Client: How does a nanobody grip a surface where greasy side chains lie right beside charged ones? That is the problem at this site on hydroxymyristoyl-ACP dehydratase from Comamonadaceae.

The target is: MNSLEFDFQVAMDHPSLPGHFPGRPVVPGVLLLDHVLQAISRFTGQDVGGLRQVKFMSALLPGEHAHASCEVDGLRASFRVLTRRQGADVVVAEGAASLIARVGA

The starting nanobody is: QVQLVESGGGLVQAGGSLRLSCGASGTSGIFFIMGWYRQASGKQRELVASILLSGFARYADSVKGRFTISRDNAKNTVYLQMNSLKPEDTAVYYCKALLLLDGGAYDYWGQGTQVTVSS

Here is the predicted structure of the unmutated complex.
């Protein structure tokens, strides 16, 4: 069983993201998921094929540090993202990613 | 009703290039993960390339350096630029998109477009 923990910050002013989808607002949580899925893909060397059971419990505010905990079991990677506010942990998001097995070279 | 429609397939000689497009319609939701899969006759469907909303892309080893996935989020469209095509790239190519909504994540598939690479 493999686990991964890491911290990150989301830059909410990135010009290629939410402000470039007129009439289709991007939920800030999708930027958080991009960080988590990239990390899982790099850690496992496997491709991400889908998401399961994703829940967004709180918004991550600009400049806040996020802490991700991921557990990889076969072709499933579960994750939970926390931030710390005023001395308390706040759950931002949780869910699982479906991975795609690589076969040979 | 969400629809994915592929285009750009066809017949090309080995060493040639094609550009596939897949347009998505029928929702105001977020297409988070988009990708291309292919299925050759008599074989299992396989992932060719995937791309996240941010532009982070992954490729099958068999196509690295030859294929490039990209997306235009304003048009809800994903592209696959296929260069240096080989006969083994012959397959039906399917677009897949994961729609992320408040109530969950939903996968959608296109109907497929045939790519045939002659030797």
């Amino acid at each position: 069983m493999n686990s991964l923990e890491f911290d990150f910050q989301v830059a909410m002013d990135h010009p290629s993201l939410p402000g470039h989808f007129p009439g289709r607002p991007v939920v800030p949580g999708v930027l958080l998921l991009d960080h988590v899925l990239q990390a899982i893909s790099r850690f496992t060397g496997q491709d991400v094929g889908g998401l399961r059971q994703v829940k967004f419990m709180s918004a991550l505010l600009p400049g806040e540090h996020a802490h991700a905990s991921c557990e990889v079991d076969g072709l499933r990677a579960s994750f939970r993202v926390l931030t710390r506010r005023q001395g308390a942990d706040v759950v931002v998001a949780e869910g699982a990613a479906s991975l795609i097995a690589r076969v040979g070279a | 009703q969400v629809q994915l429609v592929e285009s750009g397939g066809g017949l090309v000689q080995a060493g040639g290039s094609l550009r596939l497009s897949c347009g998505a319609s029928g929702t105001s939701g977020i297409f988070f993960i988009m990708g291309w899969y292919r299925q050759a006759s008599g074989k299992q469907r396989e992932l060719v390339a995937s791309i996240l909303l941010s532009g982070f892309a992954r490729y099958a080893d068999s196509v690295k350096g030859r294929f490039t996935i990209s997306r235009d989020n304003a048009k809800n469209t994903v592209y696959l630029q296929m260069n240096s095509l080989k006969p083994e790239d012959t397959a039906v190519y399917y677009c897949k998109a994961l729609l992320l909504l408040d109530g969950g994540a939903y996968d959608y598939w296109g109907q497929g477009t045939q790519v045939t690479v002659s030797s």

Consultant: It has to cover nonpolar surface without leaving charges stripped of water and partners. All structures and outcomes here are computed, not measured, and may be mistaken. Numbering is sequential along each chain, with no antibody scheme. Each step makes replacements in the parent, the best nanobody so far.

Client: In CDR2, S50 only grazes target V48. With S50->A, does the binder hold on any differently?

Consultant: Yes, its predicted hold is far weaker, and no reliable pose emerges. So slight a contact doesn't explain the loss.

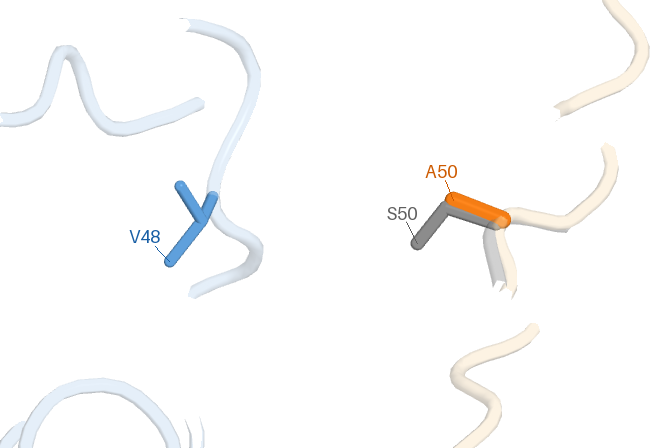
S50->A is shown near target V48, with the old side chain gray, the new one orange and target residues blue. Each close-up shows one of several predicted models, with close polar atoms joined by dashes; the text follows the consensus of the predictions, so the two can differ.

Client: F32 in CDR1 rests on target V30, L33, D34, L37 and L51, while K96 in CDR3 hydrogen-bonds to the backbone of target G49. Does F32->Y/K96->R lose affinity?

Consultant: Yes, predicted affinity falls steeply, leaving no dependable pose. The added hydroxyl may fit that mostly nonpolar patch badly, or arginine may spoil the hydrogen bond.

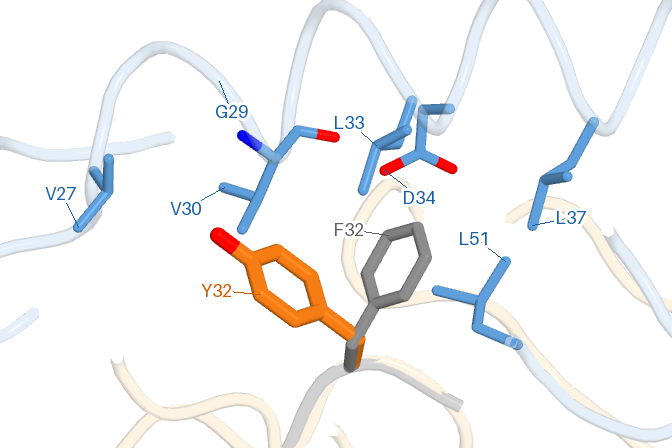
F32->Y is overlaid on the parent's pose, near target V30, L33, D34 and L37.

Client: In CDR2, L53 touches target F21 and V30, and F56 lies against target Q38, S41 and R42. Say whether L53->Y/F56->N raises binding.

Consultant: It doesn't; modelled binding is much lower and the placement uncertain. Losing the ring at 56 could matter, but this step can't separate the replacements.

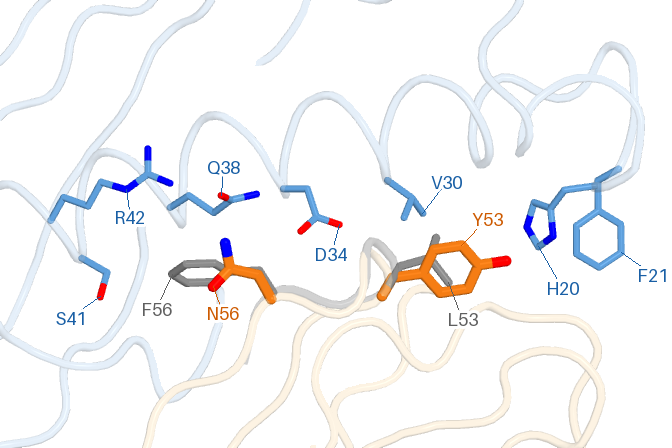
L53->Y/F56->N is shown with target F21, V30, Q38, S41 and R42.

Client: S54 hydrogen-bonds to target D34 through both backbone and side chain. If we take S54->D/F56->Y, also altering the ring beside target Q38, does the hold change?

Consultant: Yes, it is predicted to weaken greatly, with no trustworthy pose. Repulsion between the new aspartate and target D34 is a plausible cause, though it isn't isolated.

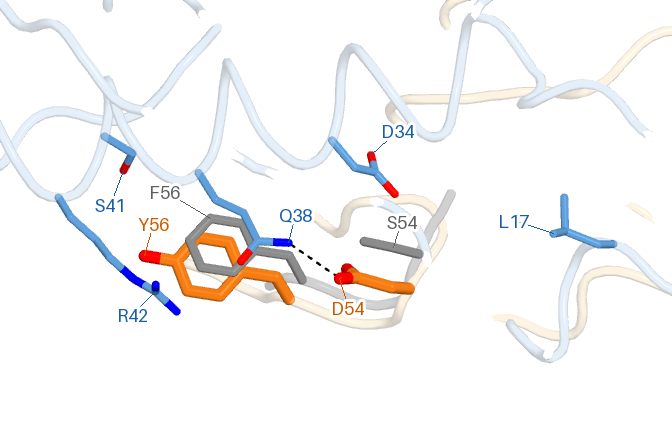
S54->D/F56->Y is shown with target D34, Q38, S41 and R42.

Client: S28 just brushes target R24, and F32 covers the patch around target L33. Does S28->E/F32->K cost affinity?

Consultant: Yes, the computed loss is large, and no pose is credible. Burying lysine's charge among leucines is probably expensive, although the glutamate may contribute.

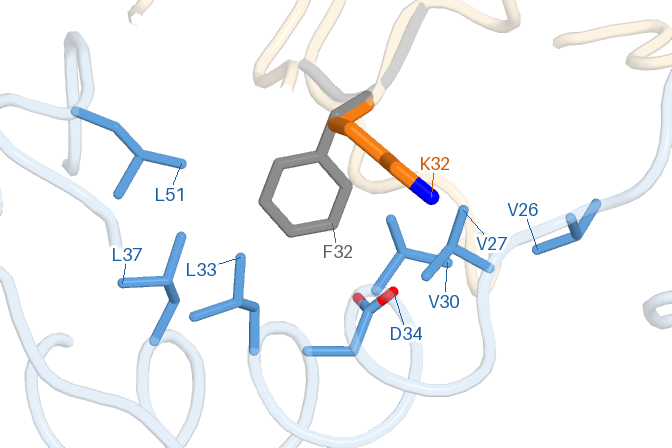
F32->K is overlaid on the parent's pose, near target V30, L33, D34 and L37.

Client: Tell me whether F56->N alone, removing the ring against target Q38, S41 and R42, raises binding.

Consultant: It doesn't; predicted binding drops sharply, without a settled pose. Asparagine likely covers too little of that helix. This could also account for the earlier loss with L53->Y/F56->N.

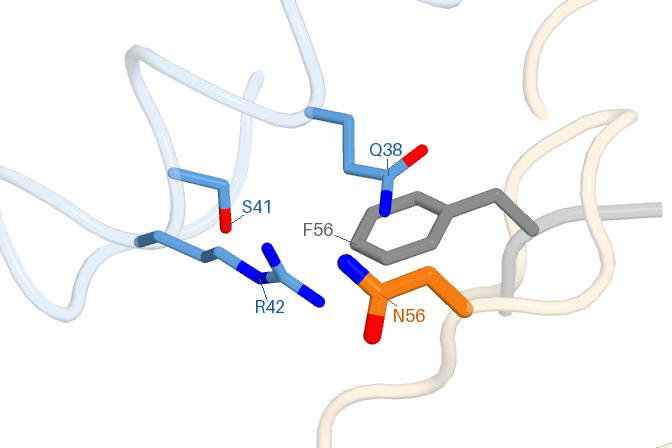
F56->N is shown beside target Q38, S41 and R42.

Client: Suppose F32->D replaces the ring lying on target V30, L33, D34, L37 and L51. Is the grip any different?

Consultant: Yes, the expected grip is far poorer, and the binder can't be placed reliably. Aspartate presumably gives up nonpolar contact while bringing a like charge toward target D34.

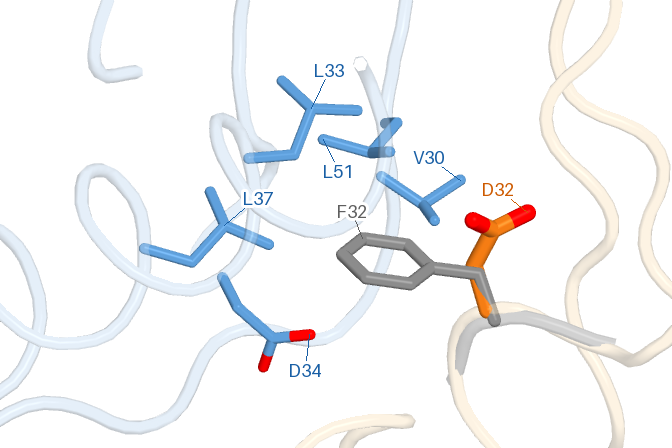
F32->D is overlaid on the parent's pose, among target V30, L33, D34, L37 and L51.

Client: The parent still has F32 on that patch and F56 along target Q38, S41 and R42. Does F32->H/F56->Y lose affinity?

Consultant: No, it gains predicted affinity and becomes the parent. H32 contacts target V30, L33 and D34, hydrogen-bonding to D34 and the V30 backbone, while Y56 leans on target Q38. Binder I33 picks up target V48 and G50, though binder I30 leaves target V26 and binder L47 leaves target I100. The new hydrogen bonds may help, but neither replacement can claim the gain alone.

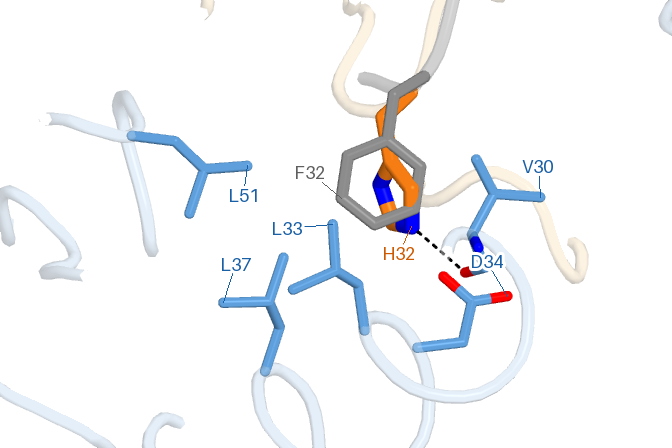
F32->H is shown among target V30, L33, D34, L37 and L51.

Client: Now I33 sits against target L37, V48 and G50, and Y56 against target Q38. Say whether I33->T/Y56->N improves binding.

Consultant: It doesn't; computed binding is far lower, with no clear pose. Both side chains become smaller and more polar, probably sacrificing packing, and asparagine at 56 has already fared badly.

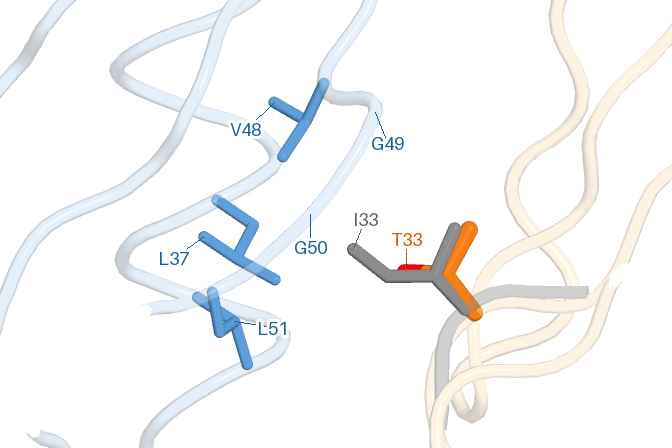
I33->T is overlaid on the parent's pose, near target L37, V48 and G50.

Client: L53 touches target V30, and its backbone hydrogen-bonds to target D34. Does the binder hold differently with L53->E?

Consultant: Yes, it is predicted to lose much of its hold, and its position is unresolved. A carboxylate likely suits neither the valine nor the neighbouring acid.

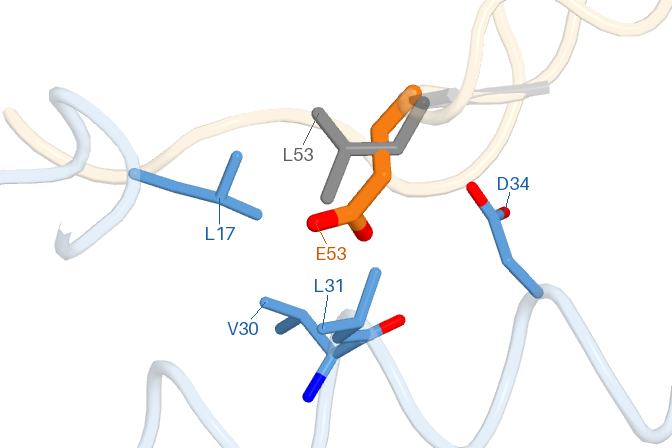
L53->E is overlaid on the parent's pose, near target V30, L31 and D34.

Client: Does I33->G, removing the side chain that meets target L37, V48 and G50, lose affinity?

Consultant: Yes, modelled affinity plunges, and no convincing pose remains. Glycine probably leaves a gap over that nonpolar surface and may also loosen the backbone.

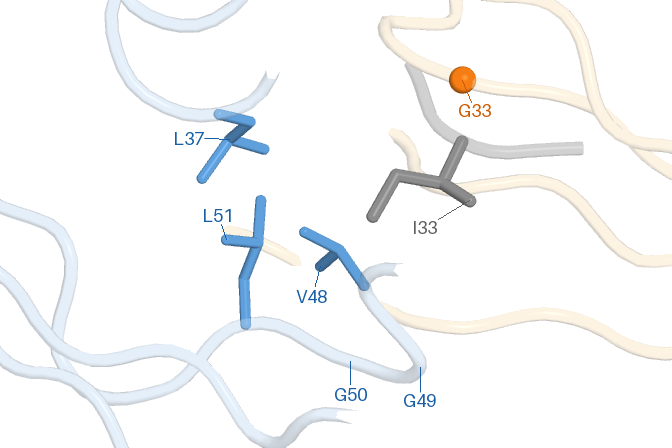
I33->G is shown with target L37, V48 and G50.

Client: Back to L53, beside target V30 and bonded through its backbone to target D34. Does L53->Y raise binding?

Consultant: It does in the prediction, and it is carried forward. Y53 keeps both contacts and reaches target L31 too. The broad, uncharged ring probably covers more of the helix.

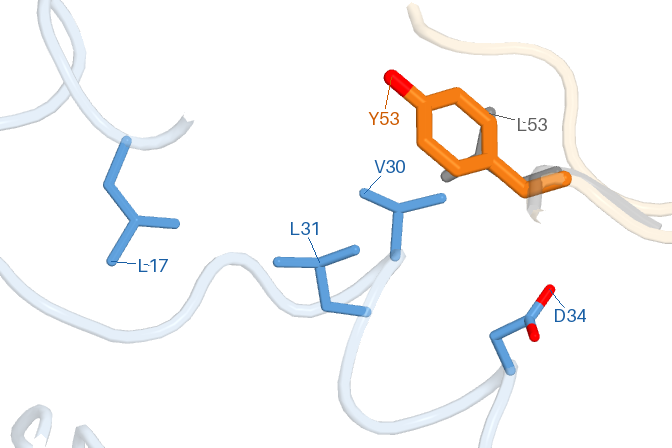
L53->Y is shown with target L17, V30, L31 and D34.

Client: H32 hydrogen-bonds to target V30 and D34 and also touches target L33. If we swap in H32->L, does the hold change?

Consultant: Yes, it is predicted to hold better, making this the parent. L32 gives up the hydrogen bonds but nestles against target V30, L33, D34 and L37. Binder L100 gains target G29, while binder I33 loses target G50 and binder Y53 loses target L31. Nonpolar fit seems worth more here than hydrogen bonds, which must repay the cost of shedding water.

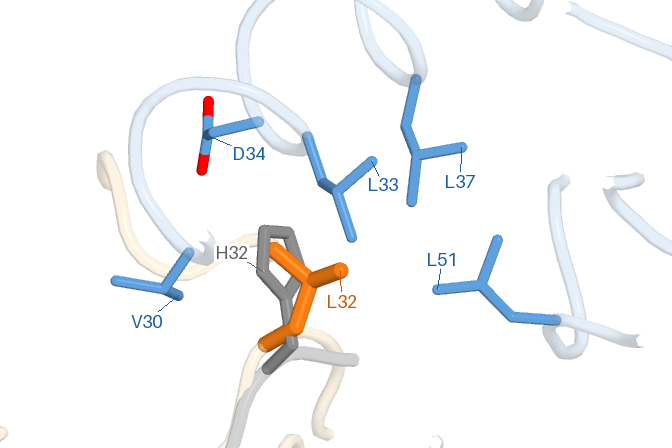
H32->L is shown among target V30, L33, D34, L37 and L51.

Client: Binder I30 touches target V30. R58 forms a salt bridge with target D47 and hydrogen-bonds to the target G45 backbone, but lies near the like charge of target R102. Does I30->V/R58->I lose affinity?

Consultant: Yes, predicted affinity is far lower. The new valine keeps its contact, whereas I58 merely touches target D47, and binder L100 leaves target G29. Losing arginine's polar bonds is the likelier cause, though the pair can't establish that.

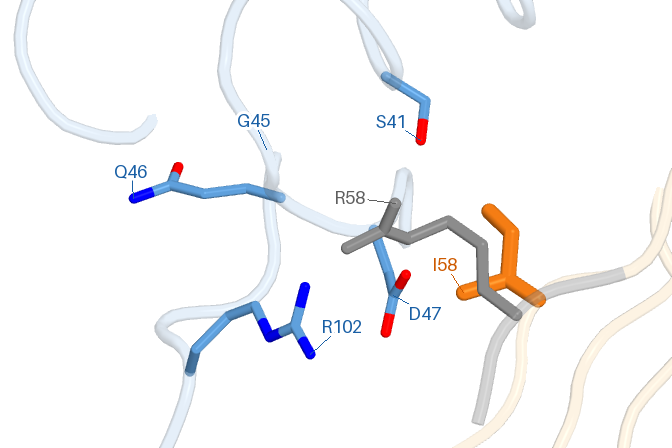
R58->I is shown with target G45, D47 and R102.

Client: A105 in CDR3 contacts target L51. Say whether A105->V raises binding.

Consultant: It doesn't; computed binding is flat, so alanine stays. V105 reaches target V54 as well as L51, but the extra contact apparently adds little.

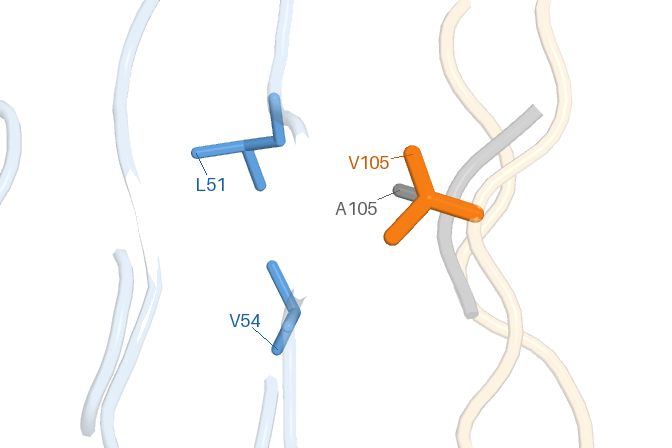
A105->V is shown beside target L51 and V54.

Client: S54 now hydrogen-bonds to target D34 and Q38, and Y59 scarcely reaches target R102. Does S54->L/Y59->R hold on any differently?

Consultant: Not really; the predicted hold is similar, and the parent stays. L54 keeps the backbone bond to target D34 and lies against target H14, L31 and D34, while R59 remains marginal. Binder Y53 regains target L31, Y56 hydrogen-bonds to target S41, and binder L100 loses target G29. New packing may offset serine's lost bonds.

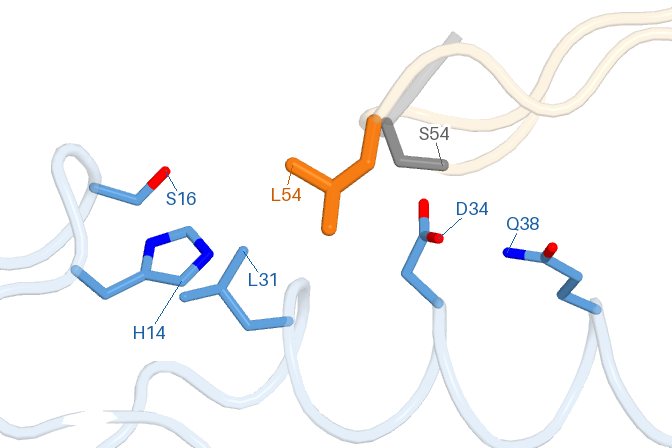
S54->L is shown with target H14, L31, D34 and Q38.

Client: L52 lies across target D34, L37 and Q38. Does L52->N give up affinity?

Consultant: Yes, expected affinity falls. N52 hydrogen-bonds to target Q38 and still touches D34, but leaves L37, and the pose shifts. Despite some new contacts elsewhere, binder L32 loses target D34 and L37, and binder R58 no longer rests against target D47. Leucine may help seat its neighbours on the target.

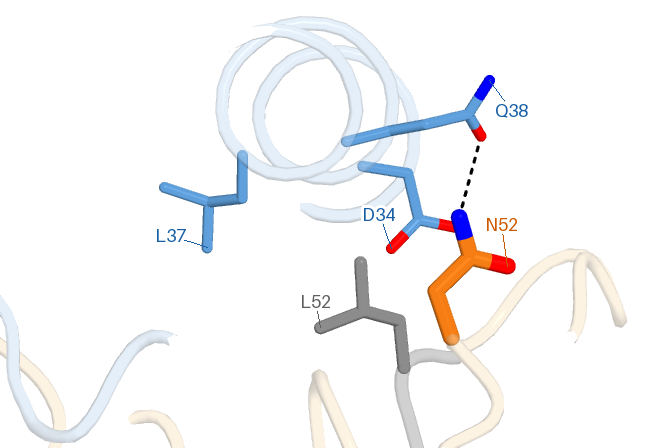
L52->N is shown beside target D34, L37 and Q38.

Client: L100 in CDR3 meets the target's G29, V30, L33 and F56. Tell me whether L100->V strengthens binding.

Consultant: It doesn't; modelled binding is about level, and leucine is kept. Valine retains all but target G29, suggesting that contact is dispensable.

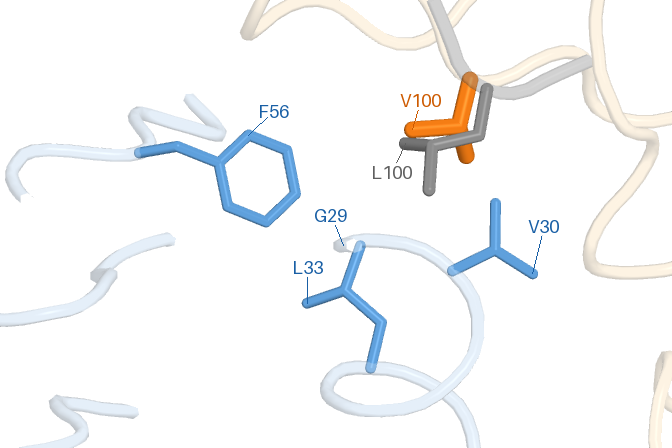
L100->V is shown with target G29, V30, L33 and F56.

Client: In this parent, Y56 spans target Q38, S41 and R42. With Y56->H, does the grip change?

Consultant: Yes, the predicted grip is much weaker. H56 touches and hydrogen-bonds to target Q38 but loses the other two. A hydrogen bond apparently can't replace the larger ring's coverage.

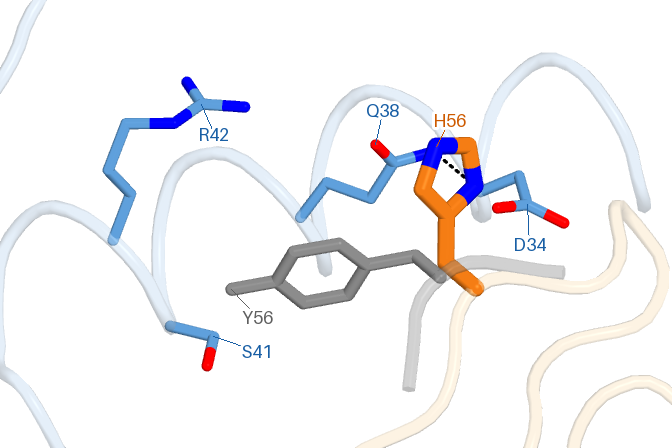
Y56->H is shown with target D34, Q38, S41 and R42.

Client: Which design comes out best overall?

Consultant: The one carrying F32->L/L53->Y/F56->Y. It is predicted to bind far better than the start, and its interface is modelled with confidence.

Its sequence is: QVQLVESGGGLVQAGGSLRLSCGASGTSGIFLIMGWYRQASGKQRELVASILYSGYARYADSVKGRFTISRDNAKNTVYLQMNSLKPEDTAVYYCKALLLLDGGAYDYWGQGTQVTVSS

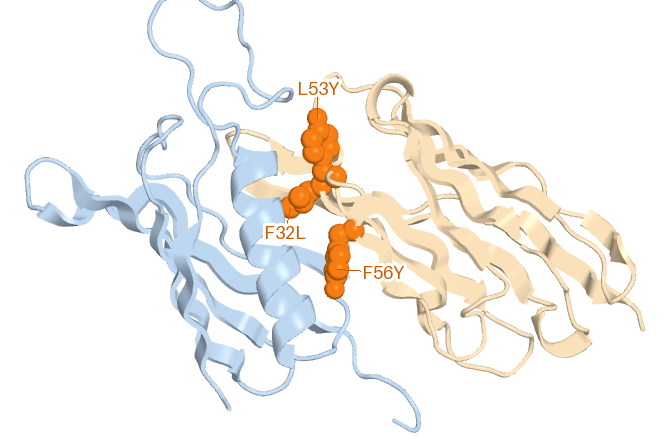
The final complex shows the target in pale blue and the binder in pale orange, with side chains that differ from the start as orange spheres.

Client: So what does this target want from a binder?

Consultant: The predictions favor a nonpolar core, with binder L32, I33 and L52 covering target V30, L33, L37 and V48. Beside it they favor large aromatic rings: tyrosine at binder 53 over target V30, and tyrosine or phenylalanine at binder 56 along target Q38, S41 and R42. The best design also gives the target's acids partners, through CDR2 hydrogen bonds to target D34 and a salt bridge from binder R58 to target D47. Serine is preferred to alanine at binder 50, for unclear reasons, while binder 54, 100 and 105 tolerate the nonpolar alternatives tried.

They disfavor acidic side chains near target D34, charge at binder 32, and smaller or more polar residues at binder 33 and 52, as well as asparagine or histidine at binder 56. Above all, they discourage trading broad packing on this helix for a lone hydrogen bond.